# Building a minibinder for a DUF1436 domain-containing protein from *Escherichia coli*

What stands out on this target's surface? The most distinctive residue of the site is a tryptophan on one of its strands, a broad aromatic side chain with a methionine close by in the sequence. The target is a DUF1436 domain-containing protein from *E. coli*, possibly one domain of it, and DUF marks a family named before its function was known.

Target sequence: MNSVKHFPVGCITEVYEYKDYFWVIEKSFQVWPDEGGPTERVALAGSLPVHCTSKDIGDVCLKALLNFNSQKPPYKPWELTELRKLFCSWVGVKNWNSFYKNARYVWVMGDNLGKVEIIPVDNCNLFPYETGINDSAIYVDNGFDSEGLGSGIFKAFKYATNHPDRKK

That tryptophan is W107, and its neighbor is M109. The same strand region carries G110, D111, K115 and E117. Loops supply the rest: greasy F29 and V31, the acids D34 and E35, the small G36 and G37, then P38, P77 and W78. The site is therefore a patchwork of aromatic, acidic and very small residues.

What is set against it? The starting design is a minibinder of three helices joined by short loops.

Starting binder sequence: MKKVENLSSDPSVKYLLNFFEKFMKPKYIEFYREKLKYYSNSRIKNFLELLFELYKNKMSEEDKKEVEKQIEKLMKK

Here is the predicted structure of the unmutated complex.
Amino acid sequence: MNSVKHFPVGCITEVYEYKDYFWVIEKSFQVWPDEGGPTERVALAGSLPVHCTSKDIGDVCLKALLNFNSQKPPYKPWELTELRKLFCSWVGVKNWNSFYKNARYVWVMGDNLGKVEIIPVDNCNLFPYETGINDSAIYVDNGFDSEGLGSGIFKAFKYATNHPDRKK
Amino acid sequence: MKKVENLSSDPSVKYLLNFFEKFMKPKYIEFYREKLKYYSNSRIKNFLELLFELYKNKMSEEDKKEVEKQIEKLMKK
């Protein structure tokens, strides 16, 4: 009998779309408990042109989910300059603001039953900043199916937005 | 068609955020009290599970049991 495959507890990754590429970011638990939120970006899992197949982006995203918490964050959460320089080095850009203000992204969360929820994000530079477009969430019953996972990522990007200055 | 109510106001979420105030700087807990209104219910559950995993080694056994109880209540919703 095979056990049901599952993801690490609380696993999450982020998939960014910027200048015709996808960028898949590995995350880990925050190791500085007195500061900041529960997770931090720790590595680039991979990048792909936006014309990639569902299986291609799904394979990279599955790797990122399974690698959750495999690396310790290299900087404290308040060392913003160092965190931003590191991020820029992964994606190969000179300017974090230029990337972040012009990117769209999705949150990808795995669970203990091997299912995945993909939340398109409204990326915004004003409070409350990035928020989930929760009514457009995509549910993938088998997150270990890279084709299905990648198809879900593409569906979520149909709804993800970037509003650096919200209009009233 | 009914939508599932956002859990940011749920008693278990409020309890857990109040409990985690002892481990997080006030500005971050205040930020998350507002931010959770914009998360899906699954994202809220994930966030609180992550906080438990992050801080569980700083908790007494009695606190762990109570926090686990509240997380279990939340997961049934």
């Amino acid at each position: 009998m095979n056990s049901v495959k599952h993801f690490p507890v609380g696993c999450i990754t982020e998939v960014y779309e910027y200048k015709d590429y996808f960028w898949v970011i590995e995350k880990s638990f925050q190791v500085w408990p007195d500061e900041g939120g529960p997770t931090e970006r720790v590595a680039l899992a991979g990048s792909l042109p936006v014309h990639c197949t569902s299986k291609d982006i799904g394979d990279v995203c599955l790797k990122a989910l399974l690698n959750f918490n495999s690396q310790k964050p290299p900087y404290k959460p308040w060392e913003l300059t160092e965190l931003r320089k590191l991020f820029c080095s992964w994606v190969g850009v000179k300017n974090w603001n230029s990337f972040y203000k012009n990117a769209r992204y999705v949150w990808v969360m795995g669970d203990n039953l091997g299912k995945v929820e993909i939340i398109p994000v409204d990326n915004c530079n004003l409070f409350p900043y990035e928020t989930g477009i929760n009514d457009s969430a995509i549910y993938v019953d088998n997150g270990f199916d890279s084709e299905g996972l990648g198809s879900g990522i593409f569906k979520a990007f149909k709804y993800a937005t970037n509003h650096p200055d919200r209009k009233k | 068609m009914k939508k599932v109510e956002n859990l940011s106001s749920d008693p278990s979420v409020k309890y857990l955020l109040n409990f985690f105030e002892k481990f997080m700087k006030p500005k971050y807990i205040e930020f998350y009290r507002e931010k959770l209104k914009y998360y899906s219910n699954s994202r809220i559950k994930n966030f609180l599970e992550l906080l438990f995993e992050l801080y569980k080694n700083k908790m007494s056994e009695e606190d762990k049991k109570e926090v686990e109880k509240q997380i279990e209540k939340l997961m049934k919703k």

No binder here has been made or tested; the structures are computed, and the binding effects are predictions. The starting design's placement on the target is also uncertain, so its contacts can't be read residue by residue.

## The loops around helix 2

What if S40, in the binder's loop between helices 2 and 3, becomes a glutamate, S40E?

The variant is expected to be a weaker binder, and S40 stays. The mutation swaps a small, neutral side chain for a longer, negatively charged one. No reliable contact can be read for either residue, but the site already holds several acids, so another negative charge may be repelled.

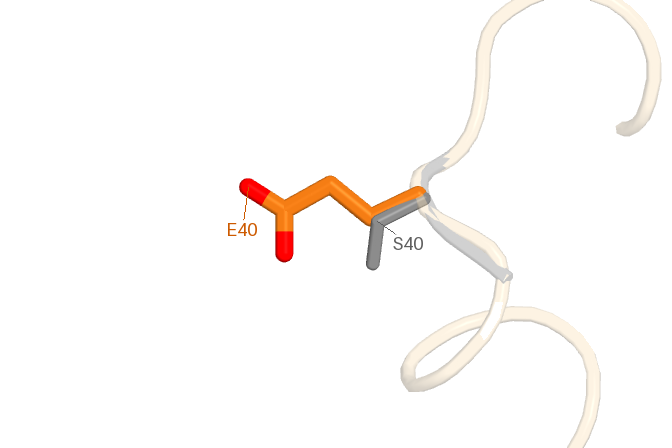
S40E in close-up, with the old side chain gray and the new one orange; no target residue, which would be blue, is close enough to be drawn. Throughout, dashed lines are the polar contacts of just the one model drawn; some don't hold up in repeat predictions, and the text doesn't count them.

At the other end of helix 2, does K25 in the loop after helix 1 tolerate K25N?

Predicted affinity falls, so the lysine is kept. The mutation removes a positive charge and leaves a shorter, neutral amide. The pose is too uncertain to show what either side chain touches. Still, the target has acids at D34 and E35, and losing a positive charge may cost some attraction to them.

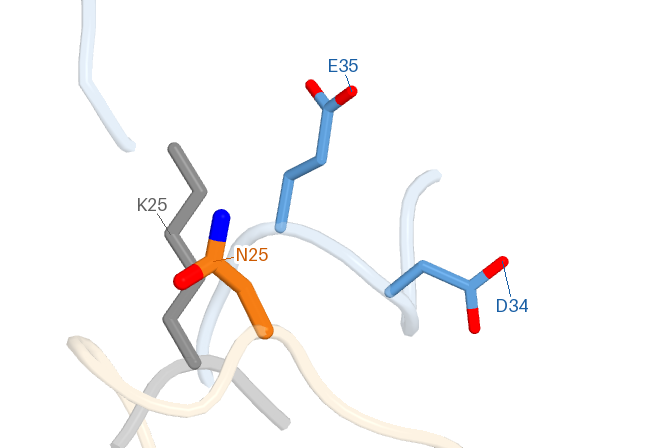
K25N in close-up, with D34 and E35 of the target.

Within helix 2, what do E34P and K35T do together?

They are expected to hurt, and neither is carried forward. E34P puts in a proline, which fits poorly inside a helix, while K35T trades a long, charged side chain for a short, polar one. With no dependable contacts before or after, the likeliest reason is a disturbed helix. The two mutations came as a pair, so their effects can't be separated.

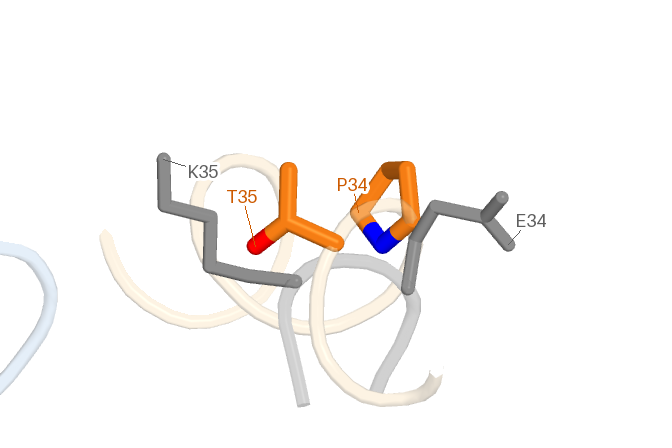
E34P and K35T in close-up; no target residue is close enough to be drawn.

## Helix 3 and the start of helix 2

Helix 3 carries a run of leucines. What happens when two of them change, as L50E and L54V?

This variant is expected to bind less well than the best design so far, which keeps both leucines. L50E places a charge where there was a greasy side chain; L54V is milder, staying greasy but smaller. The contacts remain unresolved in both designs. Lost greasy surface may be the cause, though the pair doesn't show which mutation matters more.

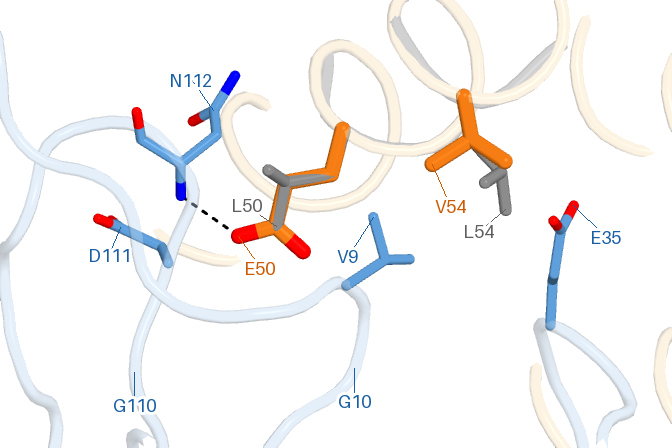
L50E and L54V in close-up, with target residues including V9, G10, E35, G110 and D111.

Could the end of helix 1 and the following loop take F23M and K25P?

The pair is expected to reduce affinity, and F23 and K25 both stay. F23M replaces an aromatic ring with a flexible, greasy chain. K25P removes the lysine's positive charge and stiffens the loop. Neither design gives a trustworthy contact here, but this is again a variant without the charge at position 25, which may matter near the target's acids.

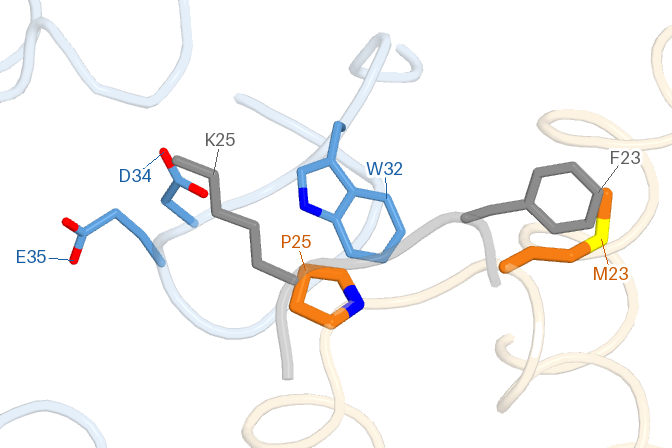
F23M and K25P in close-up, with W32, D34 and E35 of the target.

Is there room for a larger, aromatic side chain at L51 in helix 3, as L51Y?

Not according to the prediction: the variant comes out as a weaker binder, and the leucine remains. Tyrosine is bulkier than leucine and brings a polar hydroxyl. No settled contact exists on either side of the comparison, so a poor fit for that bulk or polarity is only a guess.

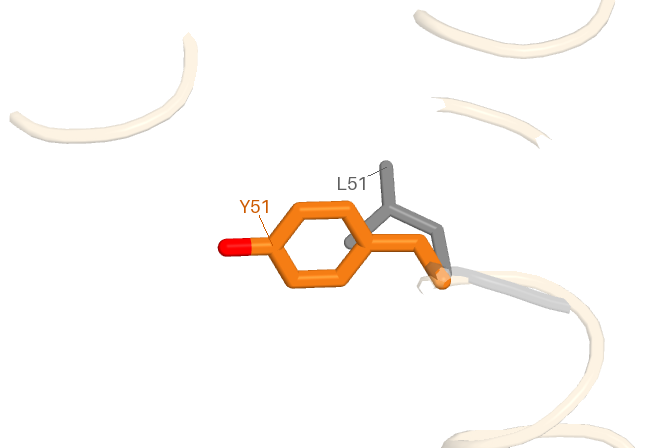
L51Y in close-up; no target residue is close enough to be drawn.

What if K25N returns, this time with E34W in helix 2?

Predicted affinity drops below that of the best design so far, and both mutations are set aside. E34W exchanges an acid for a large aromatic side chain, while K25N again gives up a positive charge. The contacts can't be resolved and so don't explain the result. K25N alone was also predicted to weaken binding, so it may contribute here, but the role of E34W is unknown.

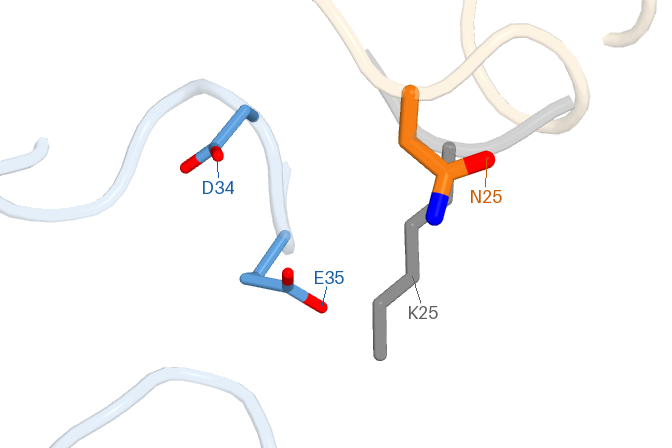
K25N in close-up, with D34 and E35 of the target.

How about Y39N, in the loop after helix 2, with K58Y near the far end of helix 3?

Together they are expected to hurt, so Y39 and K58 remain. Y39N gives up an aromatic ring for a small amide; K58Y does nearly the reverse, gaining a ring and losing a positive charge. No firm contact can be read at either position. Loss of the ring at 39 or the charge at 58 could be to blame, and the pair can't say which.

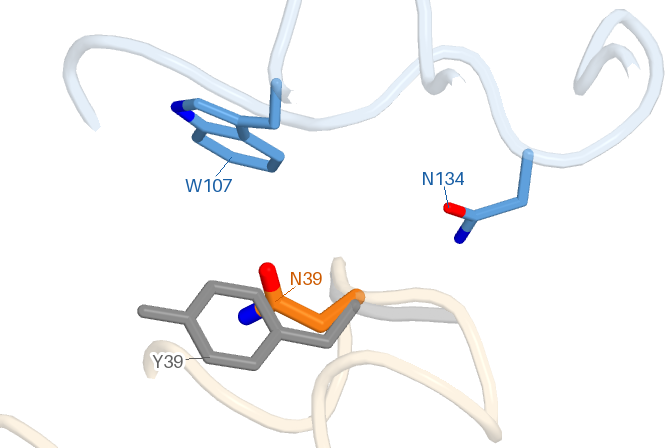
Y39N in close-up, with W107 and N134 of the target.

## Facing W107, M109 and the P128 loop

What do M24V, in the loop after helix 1, and R43H, early in helix 3, do to the design?

Almost nothing, by the prediction: affinity is expected to stay about level, and the best design so far keeps M24 and R43. The contacts do become readable. V24 only brushes the target's G36, while H43 lies against W107 and M109. Histidine's flat ring can plausibly sit beside tryptophan, yet that contact brings no predicted gain over arginine.

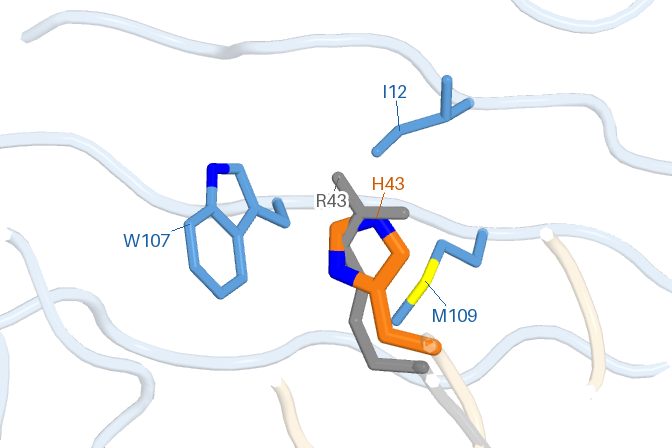
R43H in close-up, with I12, W107 and M109 of the target.

Can helix 2 accept two conservative changes, K35R and Y38F?

Even these are expected to reduce affinity, and the original residues stay. K35R keeps the positive charge but changes the shape of the group carrying it. Y38F keeps the ring and drops the hydroxyl. Neither design has a placement firm enough to reveal contacts, so the cause stays open; similar chemistry is evidently no guarantee of an equal prediction.

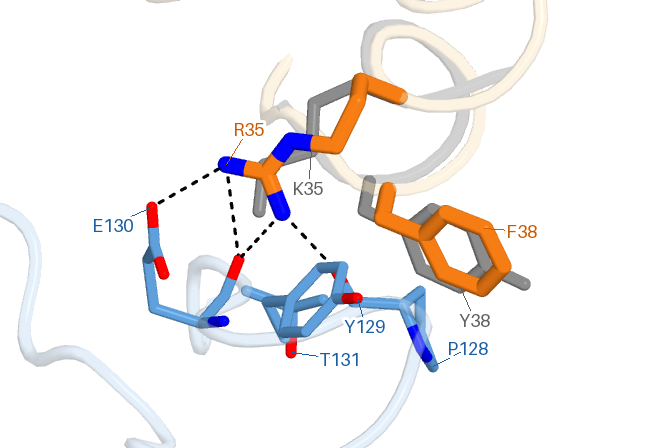
K35R and Y38F in close-up, with P128, Y129, E130 and T131 of the target.

What if K35R is paired instead with N46V, on helix 3?

The outcome is again a predicted weakening, and K35 and N46 are retained. N46V replaces a polar amide with a greasy side chain that can't form hydrogen bonds. That loss may matter on a patchwork surface with many polar groups, but no contact is resolved to confirm it, and K35R may share the blame.

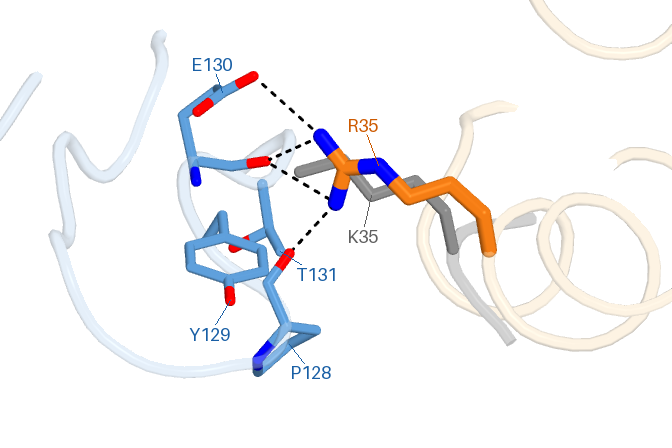
K35R in close-up, with P128, Y129, E130 and T131 of the target.

Returning to the leucines of helix 3, what do L51V and E53K do?

They make a variant that is expected to be a weaker binder, so L51 and E53 are kept. L51V trims a greasy side chain, and E53K turns a negative charge into a positive one. The model gives no dependable contact for any of these residues. Position 51 has now fared poorly with both a larger and a smaller side chain, which hints that leucine's size suits it, although E53K clouds this second case.

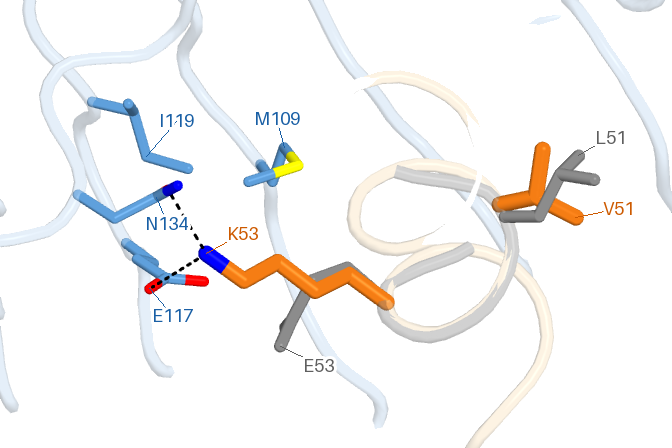
L51V and E53K in close-up, with M109, E117, I119 and N134 of the target.

And if two positive charges go at once, through K35Y in helix 2 and R43A in helix 3?

Predicted affinity falls, and neither mutation is adopted. K35Y puts an aromatic ring in place of a flexible charged chain, while R43A cuts a long side chain down to a methyl group. Contacts are unreadable in both designs. Less positive charge facing an acid-rich site is a reasonable suspicion, but no more than that.

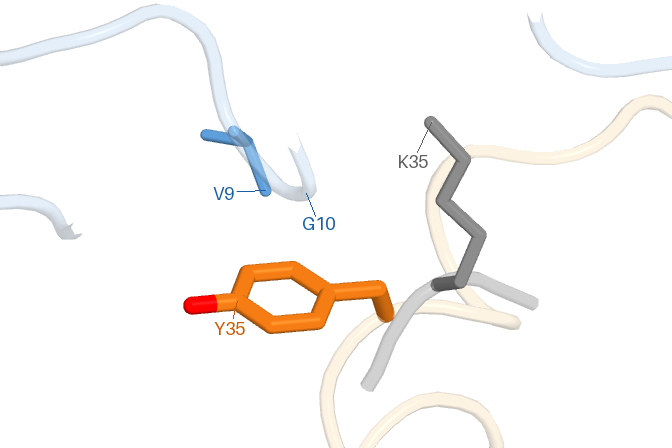
K35Y in close-up, with V9 and G10 of the target.

## From the N134 loop to the M109–E117 strands

What follows from Y38S, at the end of helix 2, combined with S42F, at the start of helix 3?

The pair is expected to enhance affinity by a large margin, and both mutations are carried forward. Contacts that couldn't be read before now can. The backbone of S38 hydrogen-bonds to the target's N134, and F42 rests against M109, G110, D111, K115, V116, E117 and Y139. A plausible reason is that phenylalanine offers a broad greasy surface that serine lacks. Since the mutations arrived together, neither can claim the gain alone.

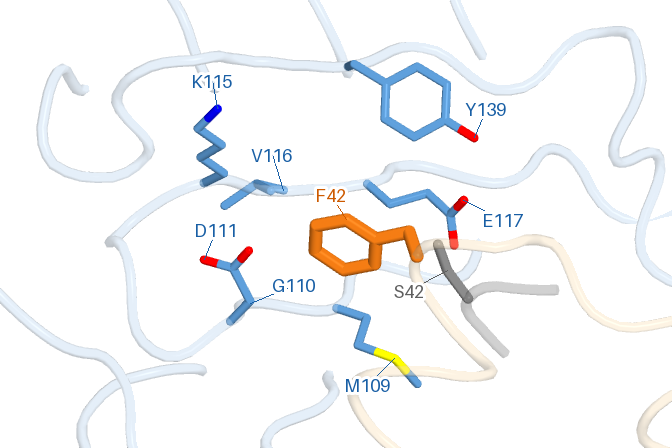
S42F in close-up, with M109, G110, D111, K115, V116, E117 and Y139 of the target.

Can a residue away from the interface matter, as with K14Q on helix 1?

The prediction says it can: this variant is expected to be a stronger binder than the best design so far, and Q14 is kept. Neither K14 nor Q14 holds a steady contact with the target. Instead the whole pose shifts. M24 and Y28 settle against G36, while N46 leaves M109 for G10. The mutation replaces a positive charge with a neutral amide, but the contacts don't show why that should help.

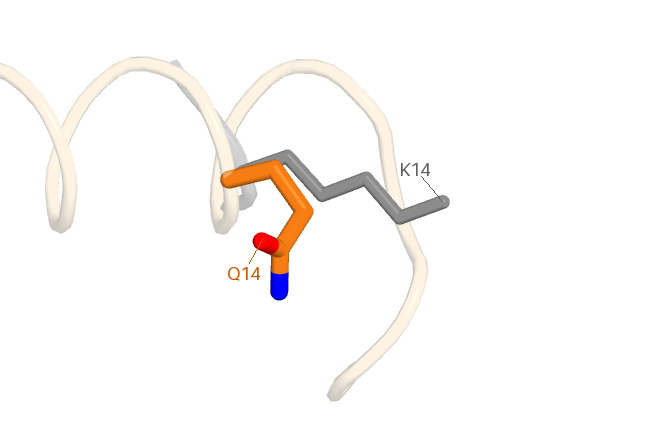
K14Q in close-up; no target residue is close enough to be drawn.

## The F29, V31 and G36 loops

What do F47H and E49A do on helix 3?

They are expected to hurt, and F47 and E49 stay in place. F47 lightly touches the target's F29, whereas H47 has no lasting contact. E49 grazes V9 and N112; A49 reaches only V9. The pose also moves: N46, L50 and L54 gain contacts with D111, G36 and D34, but M24 and Y28 come away from G36, and K25 from E35. Histidine is more polar than phenylalanine, so it may suit F29 less well, though E49A could also contribute.

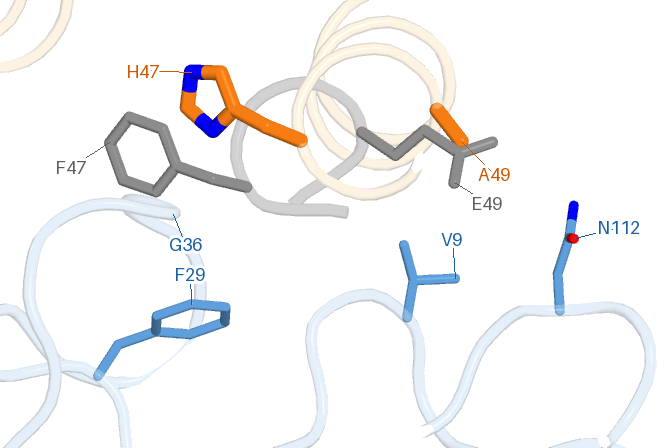
F47H and E49A in close-up, with V9, F29, G36 and N112 of the target.

What if two aromatic residues are exchanged for other aromatics, as Y39W in the loop and Y55F on helix 3?

Predicted affinity rises, and both mutations join the best design so far. W39 touches N134 as lightly as Y39 did. Position 55 changes more: the tyrosine only skims G36, while F55 rests on V31. Elsewhere Y28 reaches P77 and W78, Y32 meets F29, and N46 lets go of G10. Losing the hydroxyl probably makes residue 55 a better partner for greasy V31, but the pair leaves the credit shared.

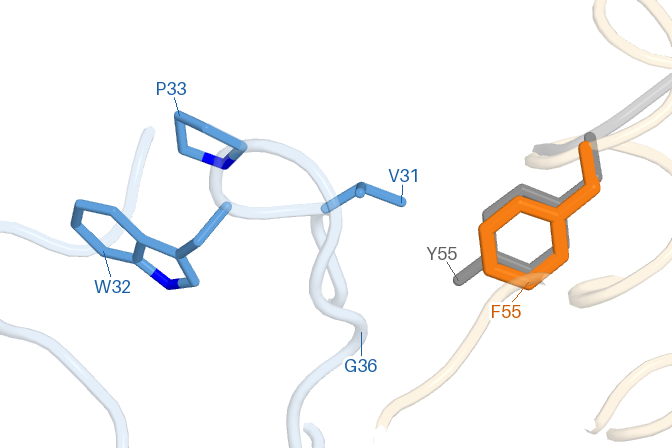
Y55F in close-up, with V31, W32, P33 and G36 of the target.

Would more polar side chains serve as well, with W39Q in the loop and K58N on helix 3?

The prediction is a much weaker binder, so W39 and K58 remain. Q39 makes only slight contact with W107 and N134. K58 had a light touch on D34, which N58 loses. F42 gains Y139 as the pose shifts, but Y28 gives up G37, P38 and P77. Losing the tryptophan's aromatic surface, the lysine's positive charge near D34, or both may explain the drop.

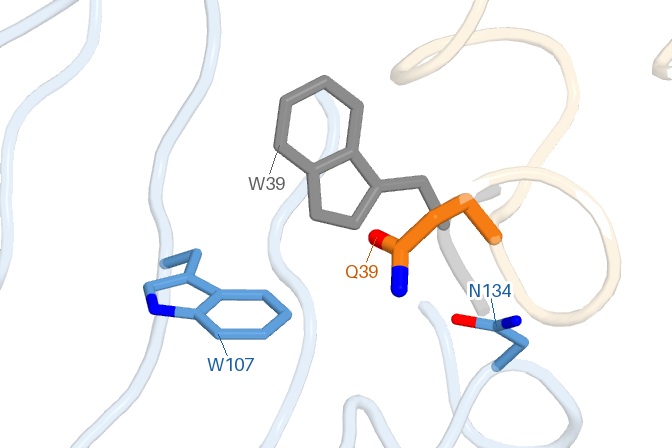
W39Q in close-up, with W107 and N134 of the target.

Which design stands at the end?

It is the one carrying Y38S, S42F, K14Q, Y39W and Y55F, and it is expected to be a far stronger binder than the starting design.

Final binder sequence: MKKVENLSSDPSVQYLLNFFEKFMKPKYIEFYREKLKSWSNFRIKNFLELLFELFKNKMSEEDKKEVEKQIEKLMKK

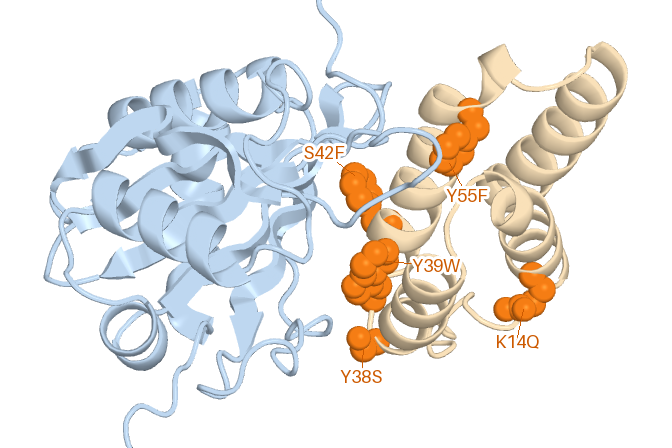
The whole final complex, with the target pale blue, the binder pale orange, and the side chains that differ from the start shown as orange spheres.

## What this target wants from a binder

Which positions carry the interface? In the computed complex, helix 3 does much of the work. F42 covers M109, G110, D111, K115 and E117, and R43 lies along W107 and M109. The side chain of N46 hydrogen-bonds to the backbone of G110. F47, L50, L51 and L54 gather around F29, while F55 meets V31.

Helix 2 covers the neighboring loops. Y28 spans E35 to P38 and reaches P77 and W78. Y32 touches F29 and P38, and its side chain hydrogen-bonds to the backbone of G37. K35 does the same to the backbone of P128.

What kind of side chain does each place need? The predictions favor aromatic residues at 28, 32, 42 and 55, and greasy ones facing F29. They favor lysine at 25, beside E35, where asparagine alone was predicted to weaken binding. They also favor keeping K35, since threonine, arginine and tyrosine all came with predicted losses, though always alongside another mutation. Tryptophan at 39 and lysine at 58 look worth keeping, with the same reservation.

What should be avoided? A negative charge at position 40 is one case: S40 hydrogen-bonds to the target's E117 in the final complex, and a glutamate there would face another acid. Changing L51 is another, as tyrosine alone was predicted to hurt. Polar replacements at 47 and 50 also look unfavorable, though both were tried only in pairs. Position 43 is more forgiving, since histidine with M24V left the prediction about level. And K14Q is a reminder that a residue without steady target contact can still shift the predicted pose, and the predicted affinity with it.